Mutations in a nanobody designed against a Xanthomonadaceae RHS repeat protein

The starting design was a 126-residue nanobody (VHH) that lay across the strands and neighbouring loops of an RHS repeat protein from Xanthomonadaceae, mainly through CDR3. All structures and binding outcomes described here were predicted computationally, and none was measured in an experiment.

Target sequence, possibly a single domain of the protein: MFRQFYDNGVVKRQQLSYDPQGRLVQVLQALPDNEWRVLETSTYDAAGRVTERRQYADDGTAKHIDVNHYDANGRLIDQLAYGIPQGGLDPQVDEEGNPLPDNGFEGLSLLTTTTYQQAGNTAIGYDSADRLRGYRYQVLRNEQGSGASSPDGYTHTYRTTYQGADSYLTSTVTGTSTNSNYKTSNSTSTYDVWGQLESVRERTPGTGVEDRVRIFSLDQAGNILRRTEGQSDQAKHLDGDVWLR

Starting design: QVQLQESGGGLVQAGGSLRLSCAASGGSLGIYKMAWFRQAPGKAREFAAGIDFEDGSTDYEDSVKGRFTISRDNAKNTMYLQMNSLKPEDTAVYYCAASTVYISGRFNEARYYQYWGKGTQVTVSS

Predicted starting complex, target first:
Amino acid sequence: MFRQFYDNGVVKRQQLSYDPQGRLVQVLQALPDNEWRVLETSTYDAAGRVTERRQYADDGTAKHIDVNHYDANGRLIDQLAYGIPQGGLDPQVDEEGNPLPDNGFEGLSLLTTTTYQQAGNTAIGYDSADRLRGYRYQVLRNEQGSGASSPDGYTHTYRTTYQGADSYLTSTVTGTSTNSNYKTSNSTSTYDVWGQLESVRERTPGTGVEDRVRIFSLDQAGNILRRTEGQSDQAKHLDGDVWLR
Amino acid sequence: QVQLQESGGGLVQAGGSLRLSCAASGGSLGIYKMAWFRQAPGKAREFAAGIDFEDGSTDYEDSVKGRFTISRDNAKNTMYLQMNSLKPEDTAVYYCAASTVYISGRFNEARYYQYWGKGTQVTVSS
């Protein structure tokens, strides 16, 4: 199947390929010289859940691979991200010049993992209502071009507690990190009867200062009309939320 | 960076035994899993045995089950492979592999190990 569209002042031509179940498995992008290159591939399990997505640079080399693993009930066990580390690709040979095993990820390095389930760890996994109790985000390597300044591997650990029923749900996320550049923080999210985010209250532990609160005004379609927020020194990680990383 | 050091390889007659060791050092993250992979001449590197450093669970390639035993010492970040009843087809370079991230239930795939040793030669004569 072919498509043509306008993107940022340039006409793009793509060829889309589907499996027998109608799921997208490959995207080719046209080059100026009547050539086609792989832009993206996707792989699925028997239940139709994406297990791998591979992305390629303009020169045809792989640049990023996401891997998802699921349990028998279709819940995420973990997610892995492979890419090009800040120092460039790792050698594909040992010190004596012998090839290292093909890792199946086109020579890309494991950069990060997110663990949603870990046997024997009651702080990580799902509760009886299939809500995430906590997860661990490990950064082994910073990705090339990310602007990250932390050179060593580090771990973020997130705990989530829930209060309330299906309506007026409140979730509290507590984030800690082995990276000294990230402060321990708390975030409490309140959701309306439609499941839309209504407010976020942030706390900076050990400061004694008032909680930082973000309150959202939404239209009927769920678009943010207004956002009110206080300042936090954790705000620099992702729009002001350090515990989201 | 985690560094892996294998030892214990050598020449042994068929039916004999060897014990391999792999010590992990360095790095800012703890070891979650370790494994032995082996590569015979002209063949691809293949899984032999793996162990989870948290719960001690193990996995073995079918051709080595009952003859090889993998074990760990968490205090030393060291893995061991006891190889008994060795056969000429066990002749290979044995590589230690380690993972510093939790990947549930995944022992036998090289793609889930981030650190590799130089290998130690095991040669089984007939």

Numbering is sequential along each chain and follows no antibody scheme. In CDR3, Val101, Tyr102 and Ile103 covered a target patch including Leu80, Thr113, Thr115, Gln138 and Leu140. Binder Arg111 formed a salt bridge with target Glu52, and binder Tyr112 hydrogen-bonded to target His69. CDR1, CDR2 and the framework supplied further contacts. Each variant was made from, and compared with, the working design, the highest ranked up to that point.

1. T100S removed a methyl group from CDR3 Thr100, whose backbone hydrogen-bonded to target Gln138. The variant ranked higher and became the working design. Ser100 only grazed target Gln138 and Leu140, so the contacts did not explain the gain. An unbranched side chain may have let the loop settle more easily.

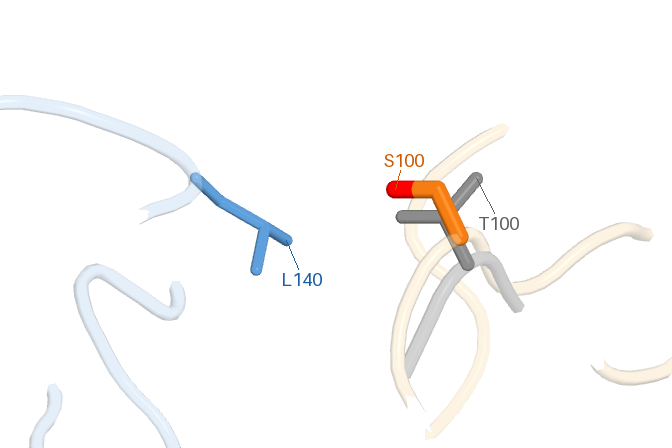
T100S beside target Leu140, with the old side chain in gray, the new one in orange and the target in blue. In every panel, a dashed line is a polar contact in that particular model; the text follows the consensus of the predictions, so the two can differ.

2. Q114Y placed an aromatic ring late in CDR3, where Gln114 had rested against target Leu110 and Leu140. It ranked far lower and was discarded. The binder could not be placed reliably on the target, leaving no new contacts to interpret. Although leucines often suit an aromatic partner, the rigid ring may have been too bulky here.

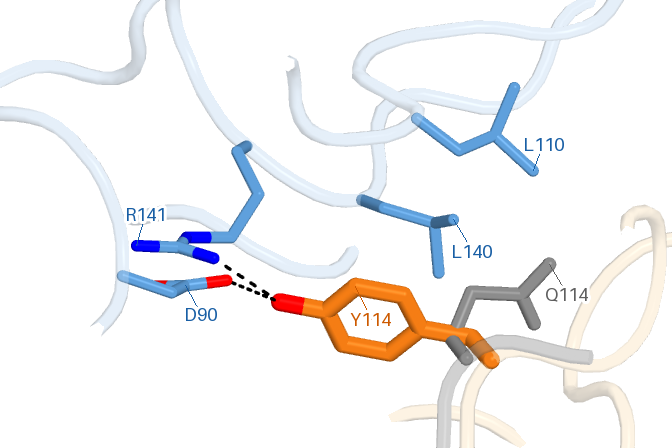
Q114Y with target Asp90, Leu110, Leu140 and Arg141.

3. V101A and R106Y were combined in CDR3. Val101 had touched target Thr113, Gln138 and Leu140, while binder Arg106 lay against target His69. The pair ranked higher, and both mutations were carried forward. Ala101 retained only target Leu140, and the new tyrosine stayed against His69. Binder Tyr32 lost contact with target Arg136, and framework Lys118 lost its salt bridge to target Glu95. Reduced crowding at 101 or favorable ring packing at 106 could have helped, but their effects were not separated.

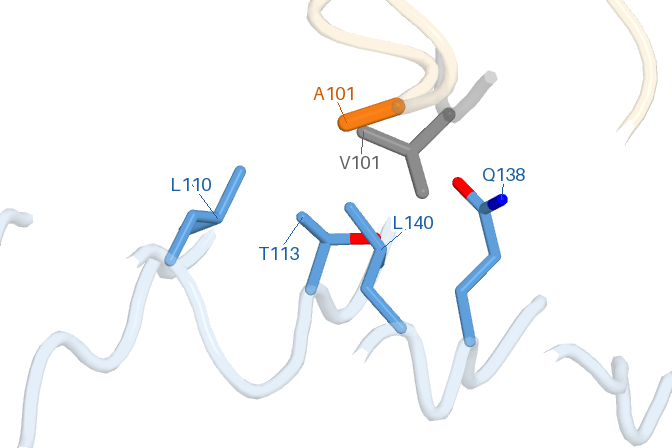
V101A with target Leu110, Thr113, Gln138 and Leu140.

4. L29F enlarged a CDR1 residue touching target Leu140 and Gly153. Alongside it, Y102P replaced a CDR3 tyrosine that contacted target Thr115 and Gln118 and bonded through its backbone to target Gln138. The ranking was about the same, and neither mutation was kept. Phe29 spread across target Gln138, Val139, Leu140, Gly153 and Tyr154. Pro102, which has no backbone amide hydrogen, met target Thr113, and binder positions 100 and 102 both lost their bonds to Gln138. Broader packing may have offset the lost hydrogen bonds.

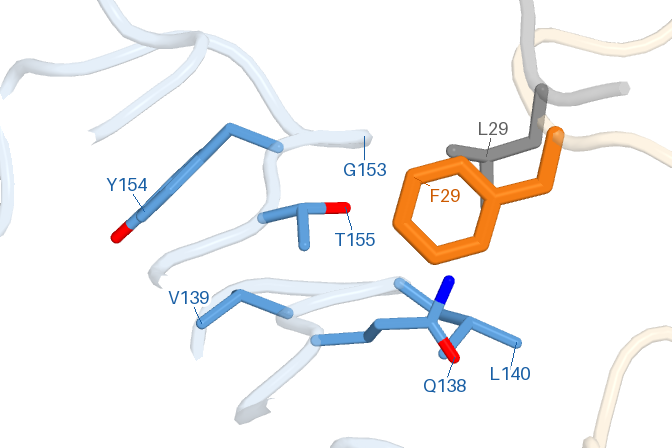
L29F with target Gln138, Val139, Leu140, Gly153, Tyr154 and Thr155.

5. Y102E and Y106L replaced two CDR3 tyrosines, the first lying against target Thr115 and Gln118 and the second against target His69. This combination ranked lower and was set aside. Glu102 nevertheless formed a salt bridge with target Arg136 and backbone hydrogen bonds with target Thr115, Arg136 and Gln138, while Leu106 still touched His69. Hydrogen bonds from binder Ser104 to target Asp78 and from binder Tyr112 to His69 disappeared. Those losses, or the cost of stripping water from a carboxylate, may have outweighed the new polar contacts.

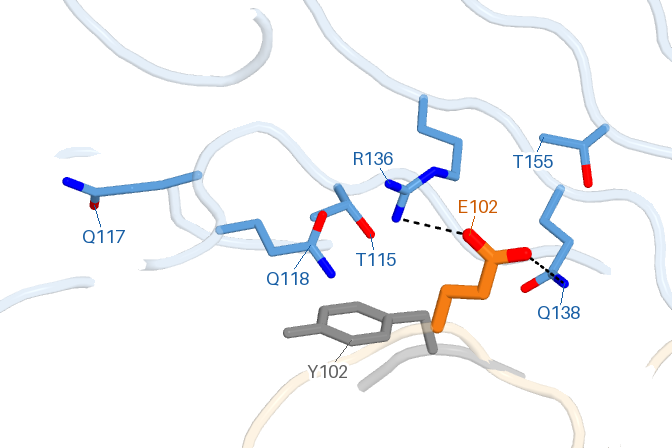
Y102E with target Thr115, Gln117, Gln118, Arg136, Gln138 and Thr155.

6. Y32W in CDR1 was paired with S104T in CDR3. Tyr32 had only brushed target Gln138, and Ser104 had made a backbone hydrogen bond to target Asp78. The variant ranked roughly level with the working design, which was retained. Trp32 made only glancing contacts, while Thr104 kept the existing bond and added one to the backbone of target Gln117. Together, a larger ring and an extra hydrogen bond brought no clear benefit, perhaps because the ring found little surface to cover.

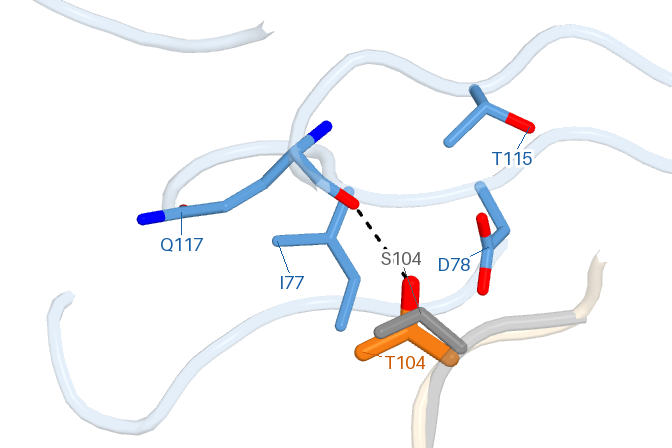
S104T with target Ile77, Asp78, Thr115 and Gln117.

7. A101I put a larger, branched side chain at the CDR3 position where alanine touched target Leu140. The result ranked lower, so alanine stayed. Ile101 reached target Leu110 and Thr113 as well as Leu140, but the backbone bonds from binder Tyr102 to target Gln138 and from binder Ser104 to target Asp78 were lost. The added bulk probably displaced the neighbouring backbone, costing more than the hydrophobic contact returned.

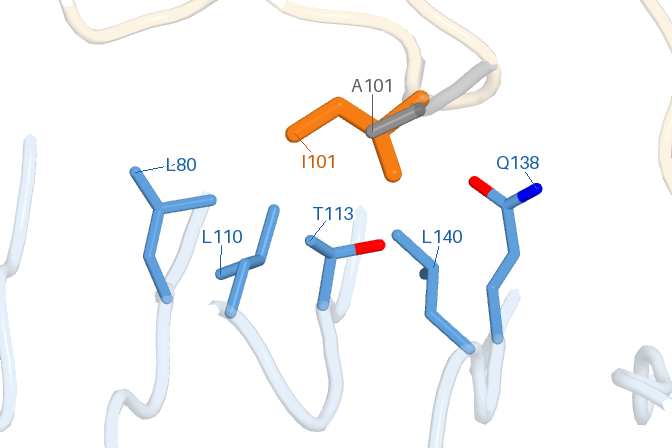
A101I with target Leu80, Leu110, Thr113, Gln138 and Leu140.

8. F53W altered a CDR2 residue with no persistent target contact, and Y102A removed the CDR3 ring that lay against target Thr115 and Gln118. Together they ranked higher and entered the working design. Trp53 likewise made no lasting contact, whereas Ala102 kept the backbone bond to target Gln138 and also nestled against that residue. Binder Ile103 gained target Asp78 and Thr113, and framework Trp116 regained target Pro101, although binder Glu54 lost its bond to target Gln118. A smaller residue at 102 may have seated the loop more closely, but an indirect contribution from Trp53 could not be excluded.

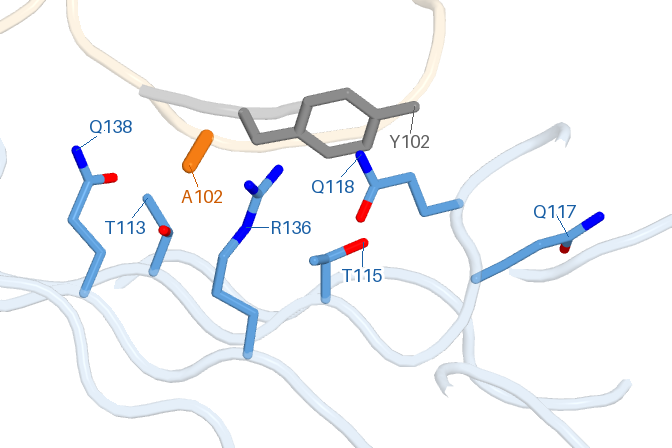
Y102A with target Thr113, Thr115, Gln117, Gln118, Arg136 and Gln138.

9. L29S and Y32Q made two CDR1 side chains smaller and more polar. Leu29 had lightly touched target Leu140 and Gly153, and Tyr32 had by now formed a hydrogen bond to target Thr155. The variant ranked lower and was dropped. Ser29 had no consistent partner, and Gln32 merely skimmed target Arg136. Binder Arg111 and Tyr112 also lost packing with target Asn103 and Phe105, respectively. The larger CDR1 residues may have helped orient the whole binder.

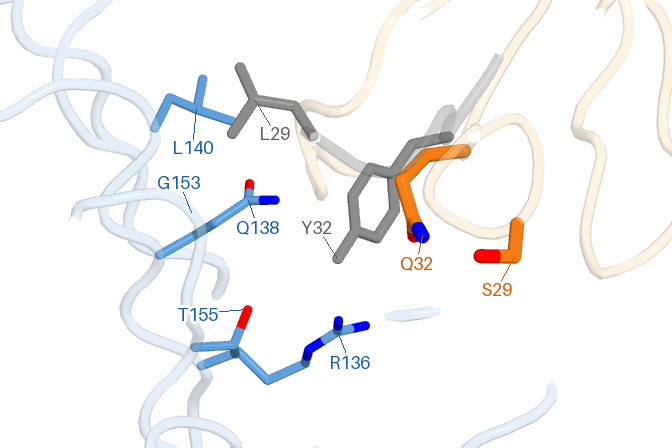
Y32Q and L29S with target Arg136, Gln138, Leu140, Gly153 and Thr155.

10. G30P in CDR1 and N108P in CDR3 introduced prolines where neither original residue had a stable target contact. A lower ranking followed, and the working design was unchanged. Neither proline engaged the target, yet contacts shifted elsewhere. Binder Glu54 and Ala102 gained hydrogen bonds, while binder Tyr112 lost target Phe105 and framework Lys118 lost a salt bridge to target Glu96. Proline restricts backbone angles, so one or both loops may have been forced into a less suitable shape.

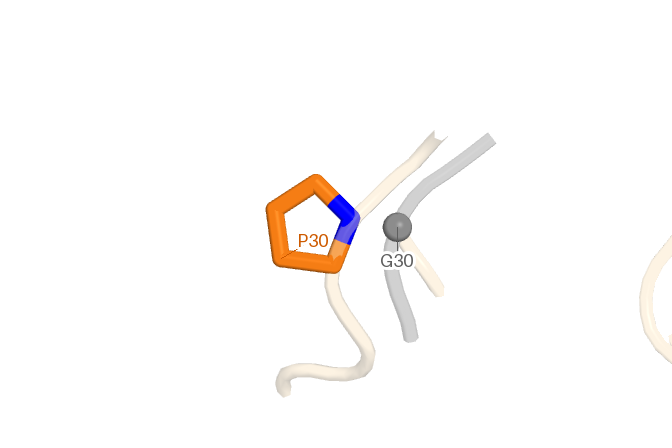
G30P, with no target residue near enough to be drawn.

11. S100T restored threonine where the CDR3 backbone bonded to target Gln138. With it, Y112K replaced a CDR3 tyrosine that hydrogen-bonded to target His69 and sat against His69, Leu80 and Phe105. This variant ranked far lower and was not kept. No dependable binding arrangement emerged. A charged, flexible lysine was probably a poor substitute for a ring in that largely nonpolar site, although threonine at 100 had already ranked below serine and may have contributed.

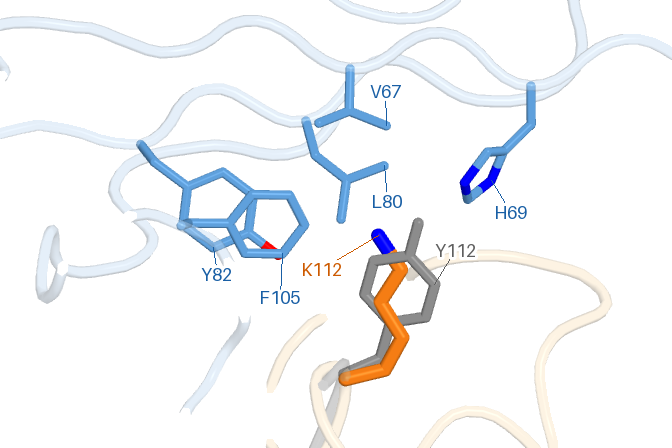
Y112K, with the variant laid onto the working design's pose, beside target Val67, His69, Leu80, Tyr82 and Phe105.

12. A102Y and Y106R returned two CDR3 positions to their starting residues. Ala102 had touched and bonded to target Gln138, and Tyr106 had leaned on target His69. The ranking hardly moved, and the reversions were not adopted. Tyr102 preserved the backbone bond, while Arg106 hydrogen-bonded to His69 and formed a salt bridge with target Asp78. However, binder Ile103 lost target Asp78 and Thr113, and binder Glu54 lost its salt bridge to target Arg136. The gains and losses appeared to cancel.

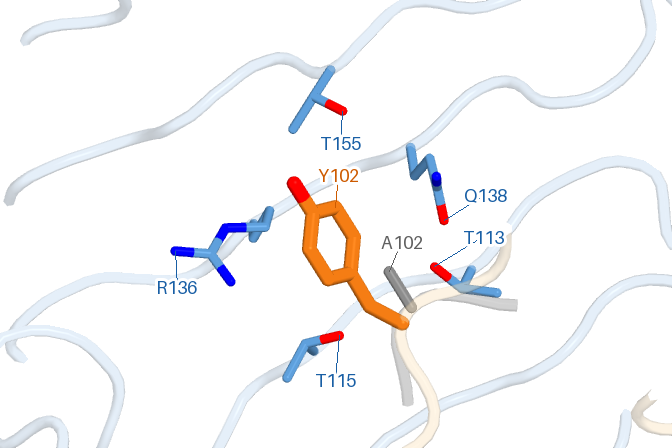
A102Y with target Thr113, Thr115, Arg136, Gln138 and Thr155.

13. S100V and Y112L put aliphatic side chains into CDR3, replacing the serine whose backbone bonded to target Gln138 and the tyrosine set against target His69, Leu80 and Phe105. The pair ranked lower and was rejected. Val100 kept the backbone bond and added contact with target Leu140, but Leu112 only grazed target Leu80 and Tyr82. This suggested that hydrophobicity alone could not replace the tyrosine's ring and hydroxyl, though branching at 100 may also have carried a cost.

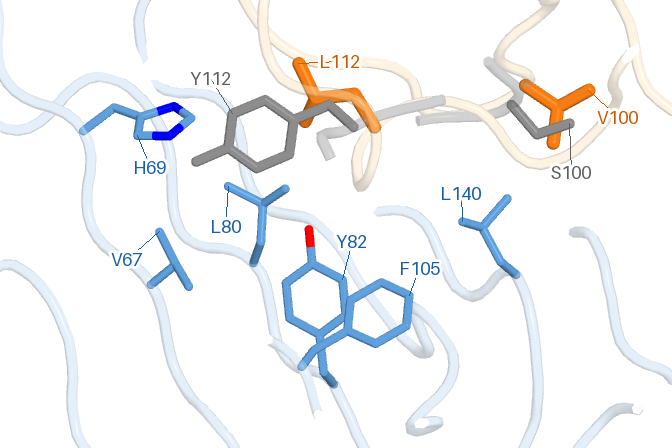
Y112L and S100V with target Val67, His69, Leu80, Tyr82, Phe105 and Leu140.

14. F107L shortened a CDR3 residue that had no sustained contact with the target. It ranked about equal to the working design and was not carried forward. Leu107 also stayed out of the interface, while binder Glu54 and Tyr106 gained hydrogen bonds to target Gln118 and His69, respectively. The position seemed to accept either hydrophobic residue.

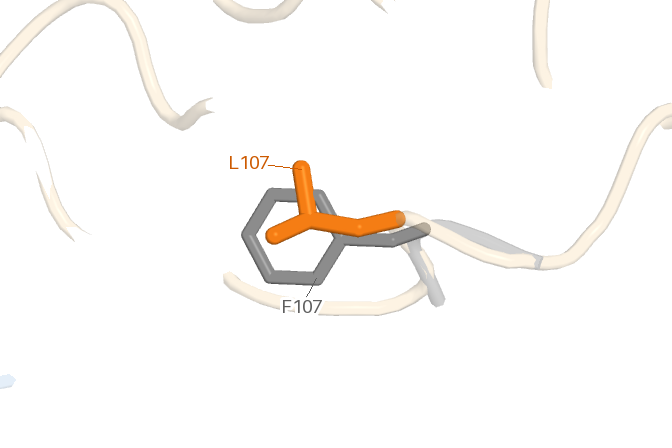
F107L, with no target residue close enough to be shown.

The best design overall was variant 8, carrying F53W, T100S, V101A, Y102A and R106Y. It ranked far higher than the starting design, and its interface was predicted with moderate confidence.

Final design: QVQLQESGGGLVQAGGSLRLSCAASGGSLGIYKMAWFRQAPGKAREFAAGIDWEDGSTDYEDSVKGRFTISRDNAKNTMYLQMNSLKPEDTAVYYCAASSAAISGYFNEARYYQYWGKGTQVTVSS

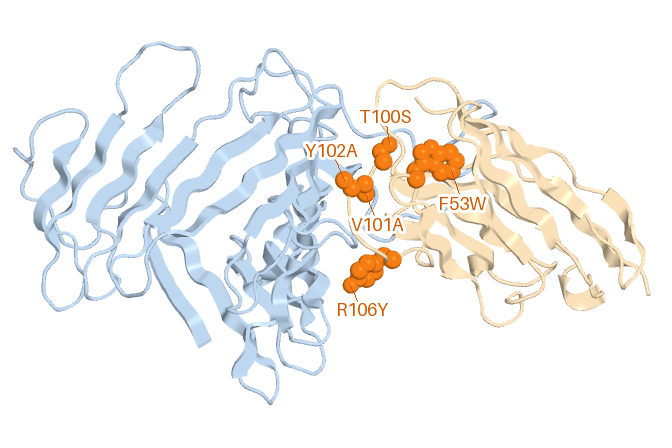
The final complex, with the target in pale blue, the binder in pale orange and the side chains that differ from the start as orange spheres.

Against this target, the predictions favored a binder with small residues at CDR3 positions 100 to 102, with the backbone at 100 and 102 bonded to target Gln138 and Ile103 lying against target Asp78, Leu80 and Thr113. Single mutations supported serine over threonine at 100 and alanine over isoleucine at 101; the case for alanine at 102 was less certain. They also favored retaining binder Tyr112 against target His69, Leu80 and Phe105, although it was only ever replaced alongside position 100. Either tyrosine or arginine at binder position 106 could meet His69. Around this core, binder Arg111, Glu54 and Lys118 paired with the opposite charges of target Glu52, Arg136 and Glu96, binder Tyr32 bonded to target Thr155, and framework Trp116 rested on target Pro101. The predictions argued against bulk at binder position 101 and tyrosine at 114. As pairs, they also disfavored glutamate at 102 with leucine at 106, smaller polar residues at 29 and 32, and prolines at 30 and 108.